The target was an Hpt domain-containing protein from Thiomicrorhabdus, possibly a single domain of the full protein. Its sequence was: MHVDIDNLDMLKDIIGEELTDVLNIYMETTPDIILKLQEAVATQSVSTVESQAHTLKGSAANIGANQLSMISAELEQKAKHSDMDSLPGLLSKIETESKAVELALADYIKTF

The site lay on helices. One stretch of the target offered the nonpolar M10, L11, I14, I15, V22, I25 and Y26, bordered by N7, D13, E18 and T29. Another, more polar, ran from H54 through T55, K57, G58, S59 and A61 to N62.

The starting design, and first lead, was a 63-residue minibinder: MRARLTERQIRNFGEIANFAYEPEGIPDTPEELEEVIDYLEREYPDSPFIQALVEAVKAKKYQ

In silico complex, binder last:
Amino acid sequence: MHVDIDNLDMLKDIIGEELTDVLNIYMETTPDIILKLQEAVATQSVSTVESQAHTLKGSAANIGANQLSMISAELEQKAKHSDMDSLPGLLSKIETESKAVELALADYIKTF
Amino acid sequence: MRARLTERQIRNFGEIANFAYEPEGIPDTPEELEEVIDYLEREYPDSPFIQALVEAVKAKKYQ
Repeated sequence: MHVDIDNLDMLKDIIGEELTDVLNIYMETTPDIILKLQEAVATQSVSTVESQAHTLKGSAANIGANQLSMISAELEQKAKHSDMDSLPGLLSKIETESKAVELALADYIKTF
Repeated sequence: MRARLTERQIRNFGEIANFAYEPEGIPDTPEELEEVIDYLEREYPDSPFIQALVEAVKAKKYQ
């Protein structure tokens, strides 16, 4: 499961139908985070990889995208310790998982 | 007038938020919702999603 539906249901209970707007913001802005990660990995800017992976980790956790958050946390830690050899593989996993997360969120929004 | 969030809703939000990656200080009281909100706002300034989520939760917190 790419997104924890119980997590999304709990958010909906808290903020109501505004959750749709908040999830759309996630889907509209996460591509920018991923683009920044792609550029930072290509230029070996470990501080930028660390900061953008940190942001993605928090965003993914808050929508119940637990696998995406775990991969982002690993990317953050590898960047923090300058393990540059690990960064492209972890980025590739993030790209794949983020695409699956966005599809799951789009499906969830249809239930409104 | 909007109803205040329940204790269960506050606890659930705290568990959802990235607070679970730092288990110390896991909220279990209504006042700790403000701590979770402040943490998310401070920790993730570059996430438009988290900032929007924080604002939506704040809007539900009225007396």

Binder helix 1 set Q9, N12, F13 and I16 against the target's N7 to I14 stretch. Binder E43, Y44 and S47, in helix 2 and the following loop, met target H54 to S59, while helix 3 spanned both stretches. All mutations were in the binder. Every structure was computed, as was every verdict on whether binding rose, fell or held; nothing was measured.

The first design combined A52V and L53I in helix 3. A52 had grazed target V22 and I25, and L53 had packed against V22 and N62. It ranked far worse than the lead, and no reliable pose emerged. Both new side chains branch at the beta carbon, which may have strained the helix or its fit.

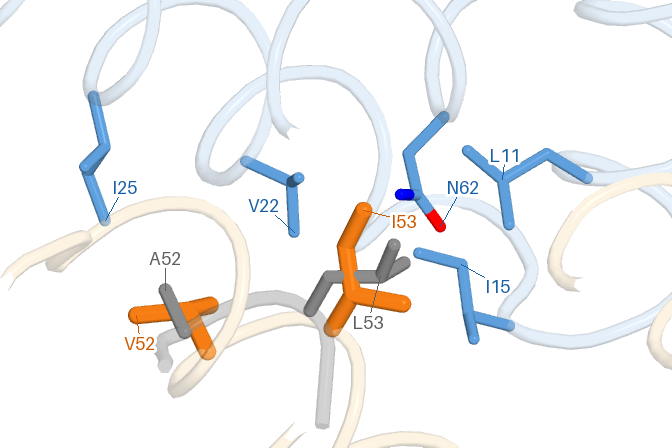
A52V and L53I near target V22, I25 and N62, with old side chains gray, new ones orange and target residues blue. Dashes in these pictures mark polar contacts in a single prediction; a bond that most other predictions lack is treated as absent in the text.

N12I and K60W replaced residues that had rested on target M10 and I15, respectively. The pair was predicted to diminish binding sharply. I12 still met M10, but W60 left I15 and only brushed I14. A rigid ring may have been a poor substitute for lysine's flexible chain, though N12I could also have contributed.

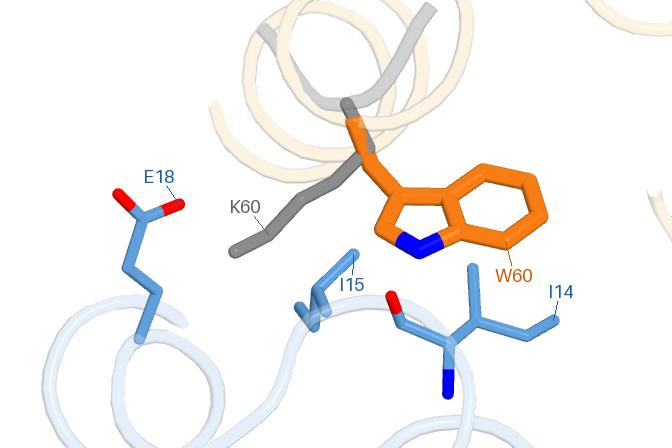
K60W beside target I14, I15 and E18.

Next came A17Y, L40T and I50Q. A17 and L40 had skimmed target N62, while I50 in helix 3 had covered G58 and S59. This design underperformed in silico. Q50 hydrogen-bonded to N62 and the G58 backbone, but Y17 and T40 made no lasting contact, and binder S47 lost its bond to S59. The new bonds perhaps failed to repay the lost nonpolar packing.

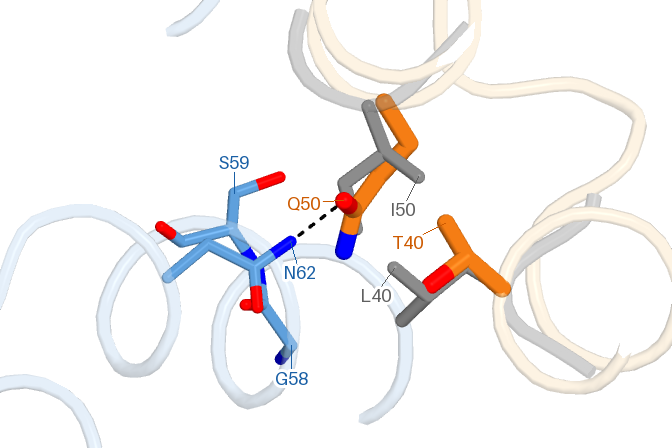
I50Q and L40T with target G58, S59 and N62.

I16M, S47N and P48G altered three contact residues. I16 had nestled among target N7, M10, L11 and N62, S47 had hydrogen-bonded to S59, and P48 had lain against T29. The design scored below the lead. N47 kept the S59 bond and added one to the T55 backbone, but M16 retained only N7 and L11, and G48 gave up T29. Thinner packing was a plausible cause.

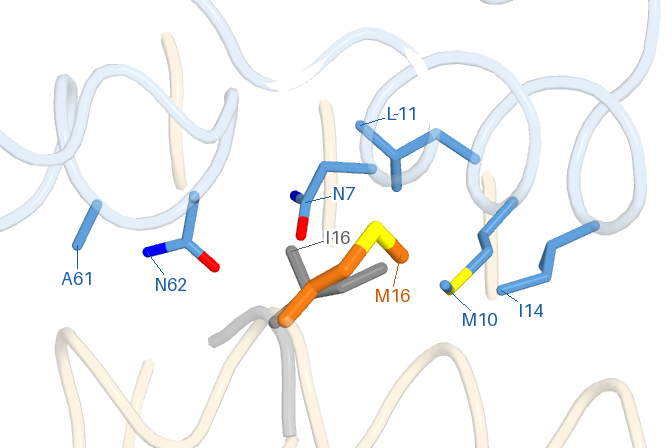
I16M among target N7, M10, L11 and N62.

L5F changed a loop residue at the fringe of target I14, and N12R changed the neighbor of target M10. Predicted binding held level, so neither was kept. F5 settled onto I14 and R12 stayed on M10, suggesting that this edge had room for larger side chains without rewarding them.

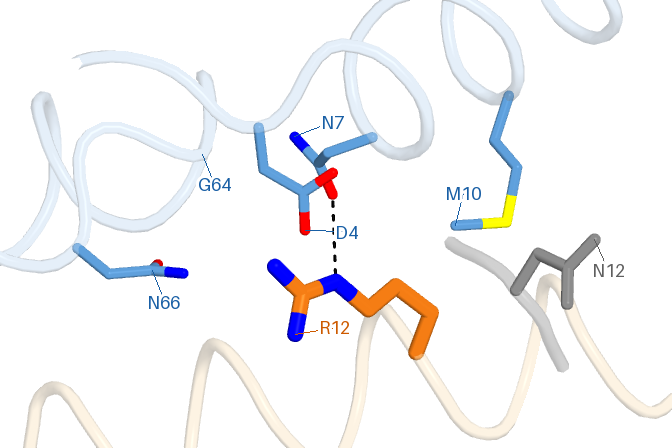
N12R near target N7 and M10.

N18E, A56I and V57I followed. Loop residue N18 had grazed target K57; in helix 3, A56 had packed on I15 and V57 had brushed I14 and I15. The design ranked alongside the lead, which stayed. E18 of the binder found no partner, but both isoleucines packed against the target and binder K60 formed a salt bridge with target E18. Contacts lost by binder Y44 and L53 may have offset these gains.

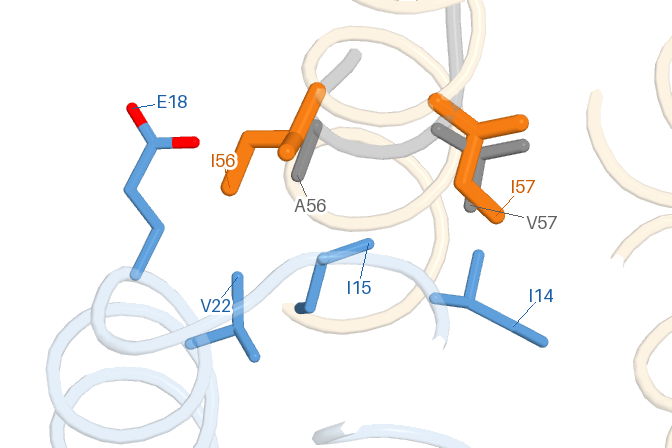
A56I and V57I facing target I14, I15 and E18.

I16Y, N18Q and A56P involved the residue lodged between target L11 and N62, the loop residue near K57, and an alanine on I15. This design was predicted to bind far more weakly, and it could not be placed with confidence. Tyrosine may have crowded its niche, and proline, lacking a backbone NH, may have disrupted helix 3.

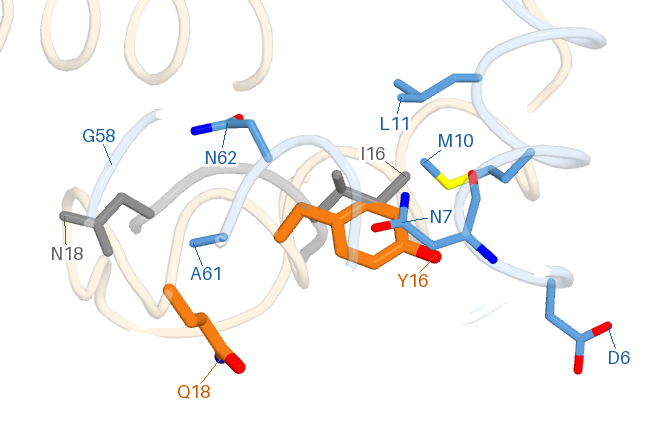
I16Y and N18Q near target N7, M10, L11 and N62.

Another design joined I16M to Y44F and F49M. Besides I16's niche, these involved Y44's contacts with target H54, T55 and G58, and F49's with V22, Y26, S59, N62 and I63. It scored about the same as the lead and was set aside. M16 kept all its partners this time, F44 lost only T55, and M49 only N62. Neither the hydroxyl at 44 nor the ring at 49 appeared essential.

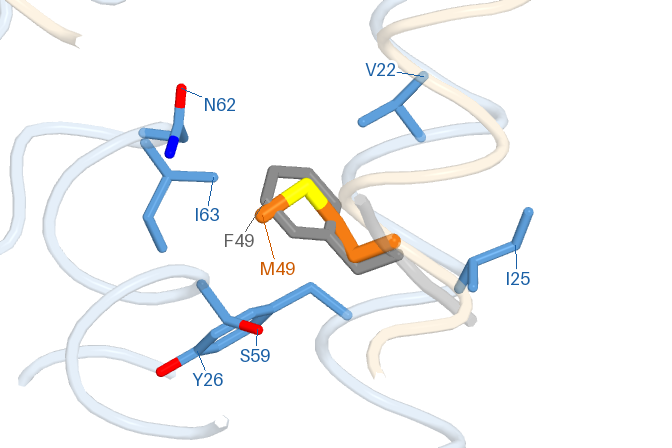
F49M among target V22, Y26, S59 and I63.

F49A shortened that widely connected helix 3 side chain, and K61L replaced a lysine with no steady target contact. The pair outperformed the starting design in silico and became the current lead. A49 touched only target Y26, L61 stayed clear, and binder E43 gained a backbone hydrogen bond to H54. A smaller residue may have let the binder seat differently, although leucine could have helped through the fold.

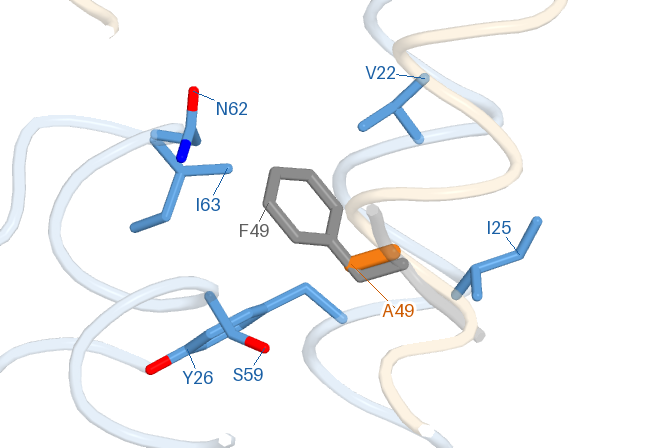
F49A with target V22, Y26, S59 and N62.

On this new background, N12L changed the residue on target M10, and I50L the one now covering G58, S59 and N62. The design ranked worse. L12 kept M10, but L50 lost S59, and binder F13 came off I14. Isoleucine's shape may have mattered over the shallow surface at G58, though the two mutations were not separated.

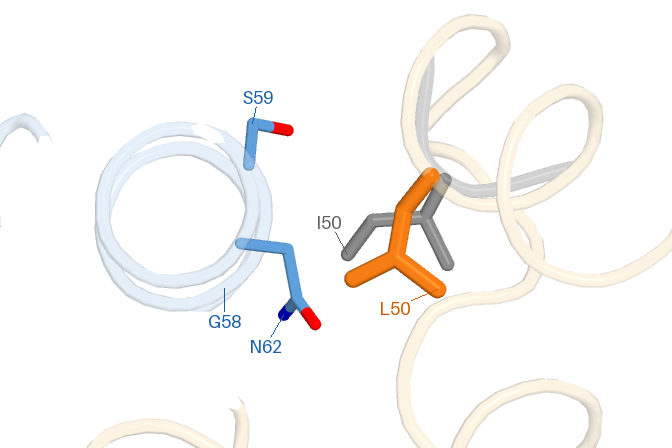
I50L over target G58, S59 and N62.

I16M returned with Y44I and A52R. I16 had occupied its usual niche, Y44 had lain on target H54 and G58, and A52 had skimmed V22 and I25. The combination was predicted to diminish binding. M16 kept its partners and R52 formed salt bridges with target E18 and D21, but I44 left H54, as did binder E43. Losing hold of the histidine probably outweighed the exposed charge pairs.

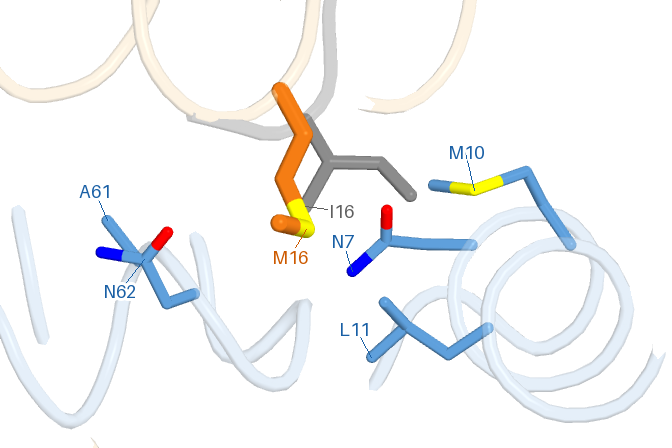
I16M beside target N7, M10, L11 and N62.

A20S, P23G and I26L all lay in the loop after helix 1, where none had steadily touched the target. This design scored above the current lead and replaced it. The new residues made no steady contact either, so the interface offered no explanation; a change in the loop's preferred shape was one possibility.

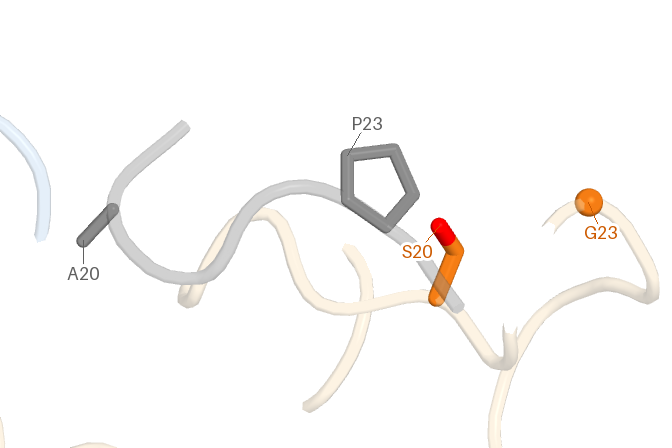
A20S and P23G, with the old binder laid onto the new pose and no target residue close enough to draw.

I37L in helix 2 and P45A in the following loop likewise changed residues without target partners. Predicted binding was essentially unchanged, and the lead stood. Both stayed out of contact, while binder V57 gained target I15 and binder E43 lost its backbone bond to H54, perhaps an even trade.

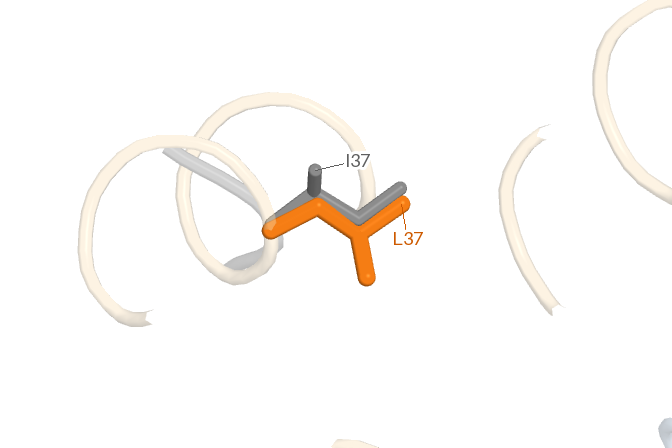
I37L, with no target residue close enough to draw.

E15I in helix 1 and F19G in the next loop replaced two more residues lacking stable contacts. The result matched the lead in silico and was not adopted. I15 of the binder barely reached target M10, and G19 barely reached A61, probably too little to matter.

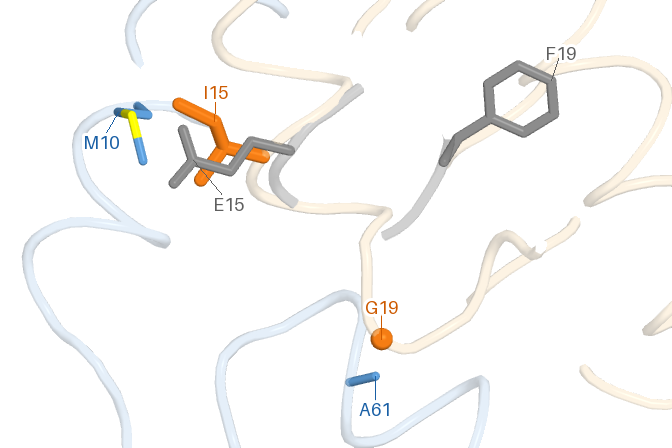
E15I and F19G near target M10 and A61.

L40I changed the helix 2 residue grazing target N62, and A49V enlarged the alanine on Y26. The design ranked level with the current lead, which remained. V49 added target I25 and S59, but binder I50 lost G58 and S59, and E43 lost a bond to H54. Extra bulk at 49 seemed to redistribute packing without improving it.

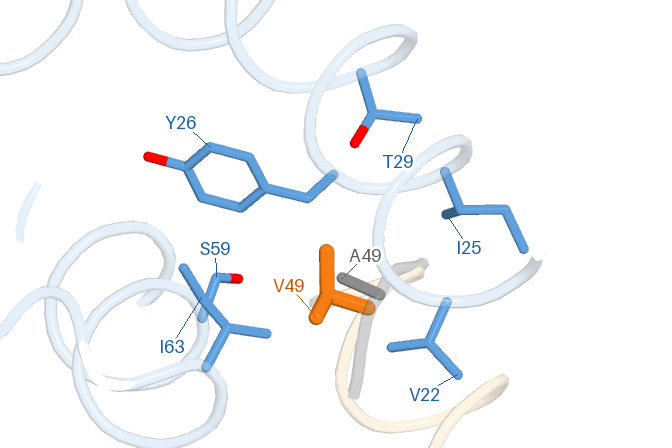
A49V among target I25, Y26 and S59.

E43Q and Y44R altered adjacent residues: E43 had packed against and hydrogen-bonded to target H54, and Y44 had covered H54 and G58. The design scored far below the lead. R44 kept that packing and bonded to H54, but Q43 hardly touched the histidine. Removing a negative charge and adding a positive one probably suited H54 and nearby target K57 poorly.

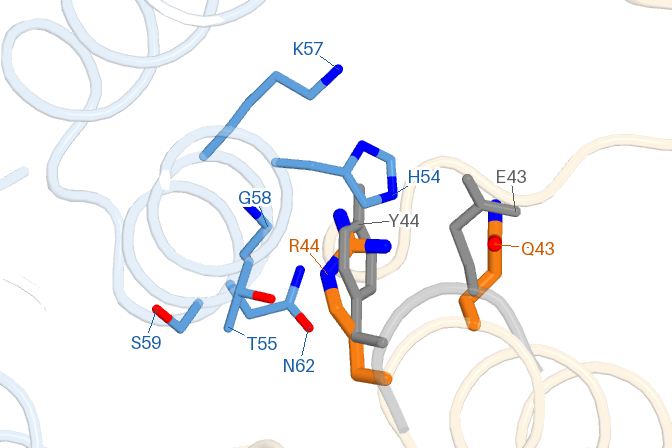
E43Q and Y44R facing target H54, K57 and G58.

L40T, I50K and K60N replaced a leucine near target N62, the isoleucine over G58, S59 and N62, and the lysine on I15. The design badly underperformed in silico, yielding no dependable pose. Burying a charge at 50 was a likely liability, although the other two mutations also removed nonpolar surface.

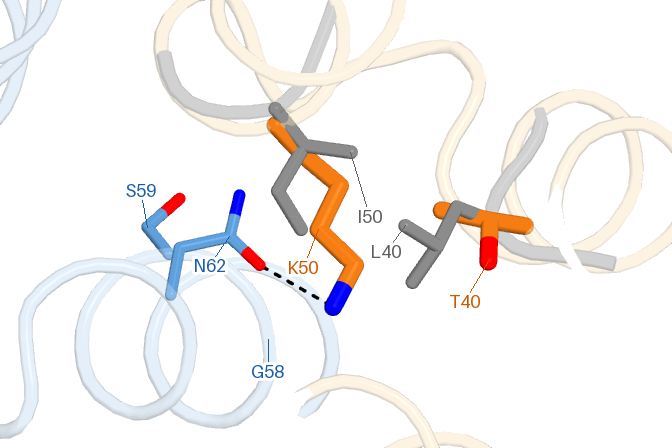
I50K and L40T near target G58, S59 and N62.

N12I was then combined with S47D and V57I. The old residues had, in turn, touched target M10, bonded to S59, and brushed I14 and I15. Binding was predicted to be much weaker. D47 kept the S59 bond and both isoleucines made contact, yet binder Q9 lost its bonds to target D13, and F13 lost L11. Helix 1 had apparently shifted, perhaps because of the beta-branched I12, though aspartate could also have been costly.

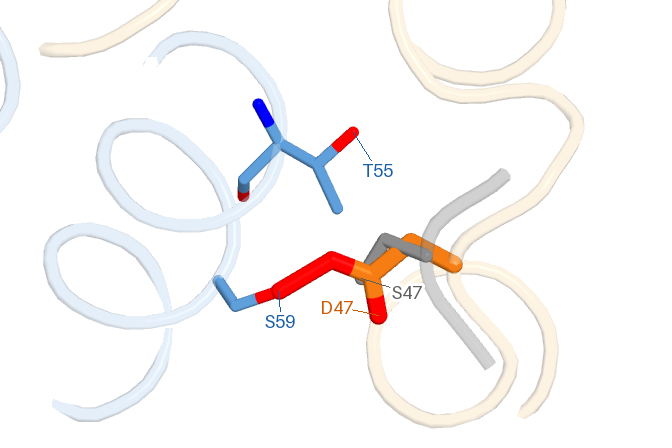
S47D beside target T55 and S59.

E22P changed a loop residue with no target partner, and P48I changed the proline on target T29 at the start of helix 3. The pair was predicted to boost binding and took over as lead. P22 remained out of contact, while I48 kept T29 and reached I25. Wider nonpolar coverage was a likely benefit, and proline may have stiffened the loop.

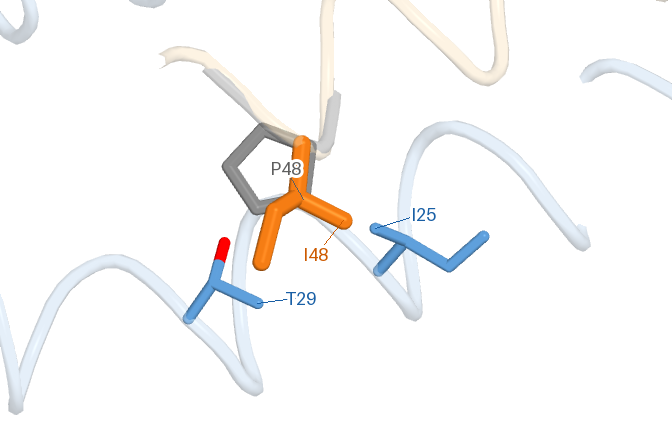
P48I against target I25 and T29.

That design was the best overall. Carrying A20S, E22P, P23G, I26L, P48I, F49A and K61L, it ranked far better than the start and had a confidently modelled interface: MRARLTERQIRNFGEIANFSYPGEGLPDTPEELEEVIDYLEREYPDSIAIQALVEAVKAKLYQ

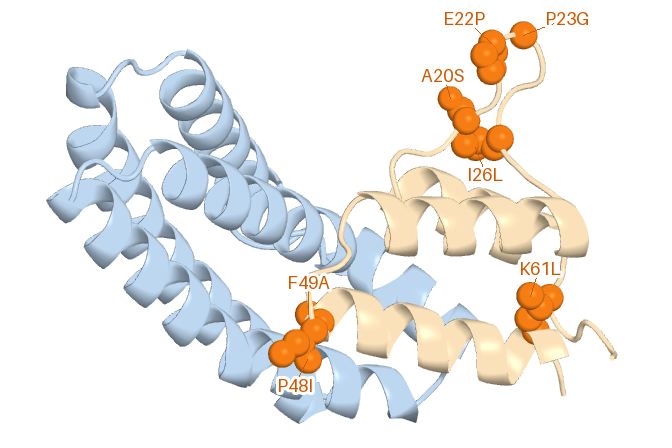
The final complex, with the target pale blue, the binder pale orange and side chains that differ from the start as orange spheres.

Taken together, the predictions favored a mostly nonpolar binder face with a few well-placed hydrogen bonds. On helix 1, binder Q9 bonded to target D13, while F13 and I16 covered L11 and its neighbors. Target H54 was best served by glutamate at binder 43 beside an aromatic residue at 44, and target S59 by the small, neutral S47. On helix 3, the preferred pattern was isoleucine at 48 against target I25 and T29, a small residue at 49 against Y26, and isoleucine at 50 over G58, S59 and N62. Binder L53 met N62, and A56 and K60 covered I15. Loop changes away from the target also helped.

The predictions argued against designs that loosened the hold on target H54 or D13, replaced binder I50, put isoleucine or leucine at 12, or placed proline within helix 3. Because mutations always came in groups, these were patterns rather than isolated effects. Added salt bridges and hydrogen bonds did not pay in the models when existing contacts were lost along the way.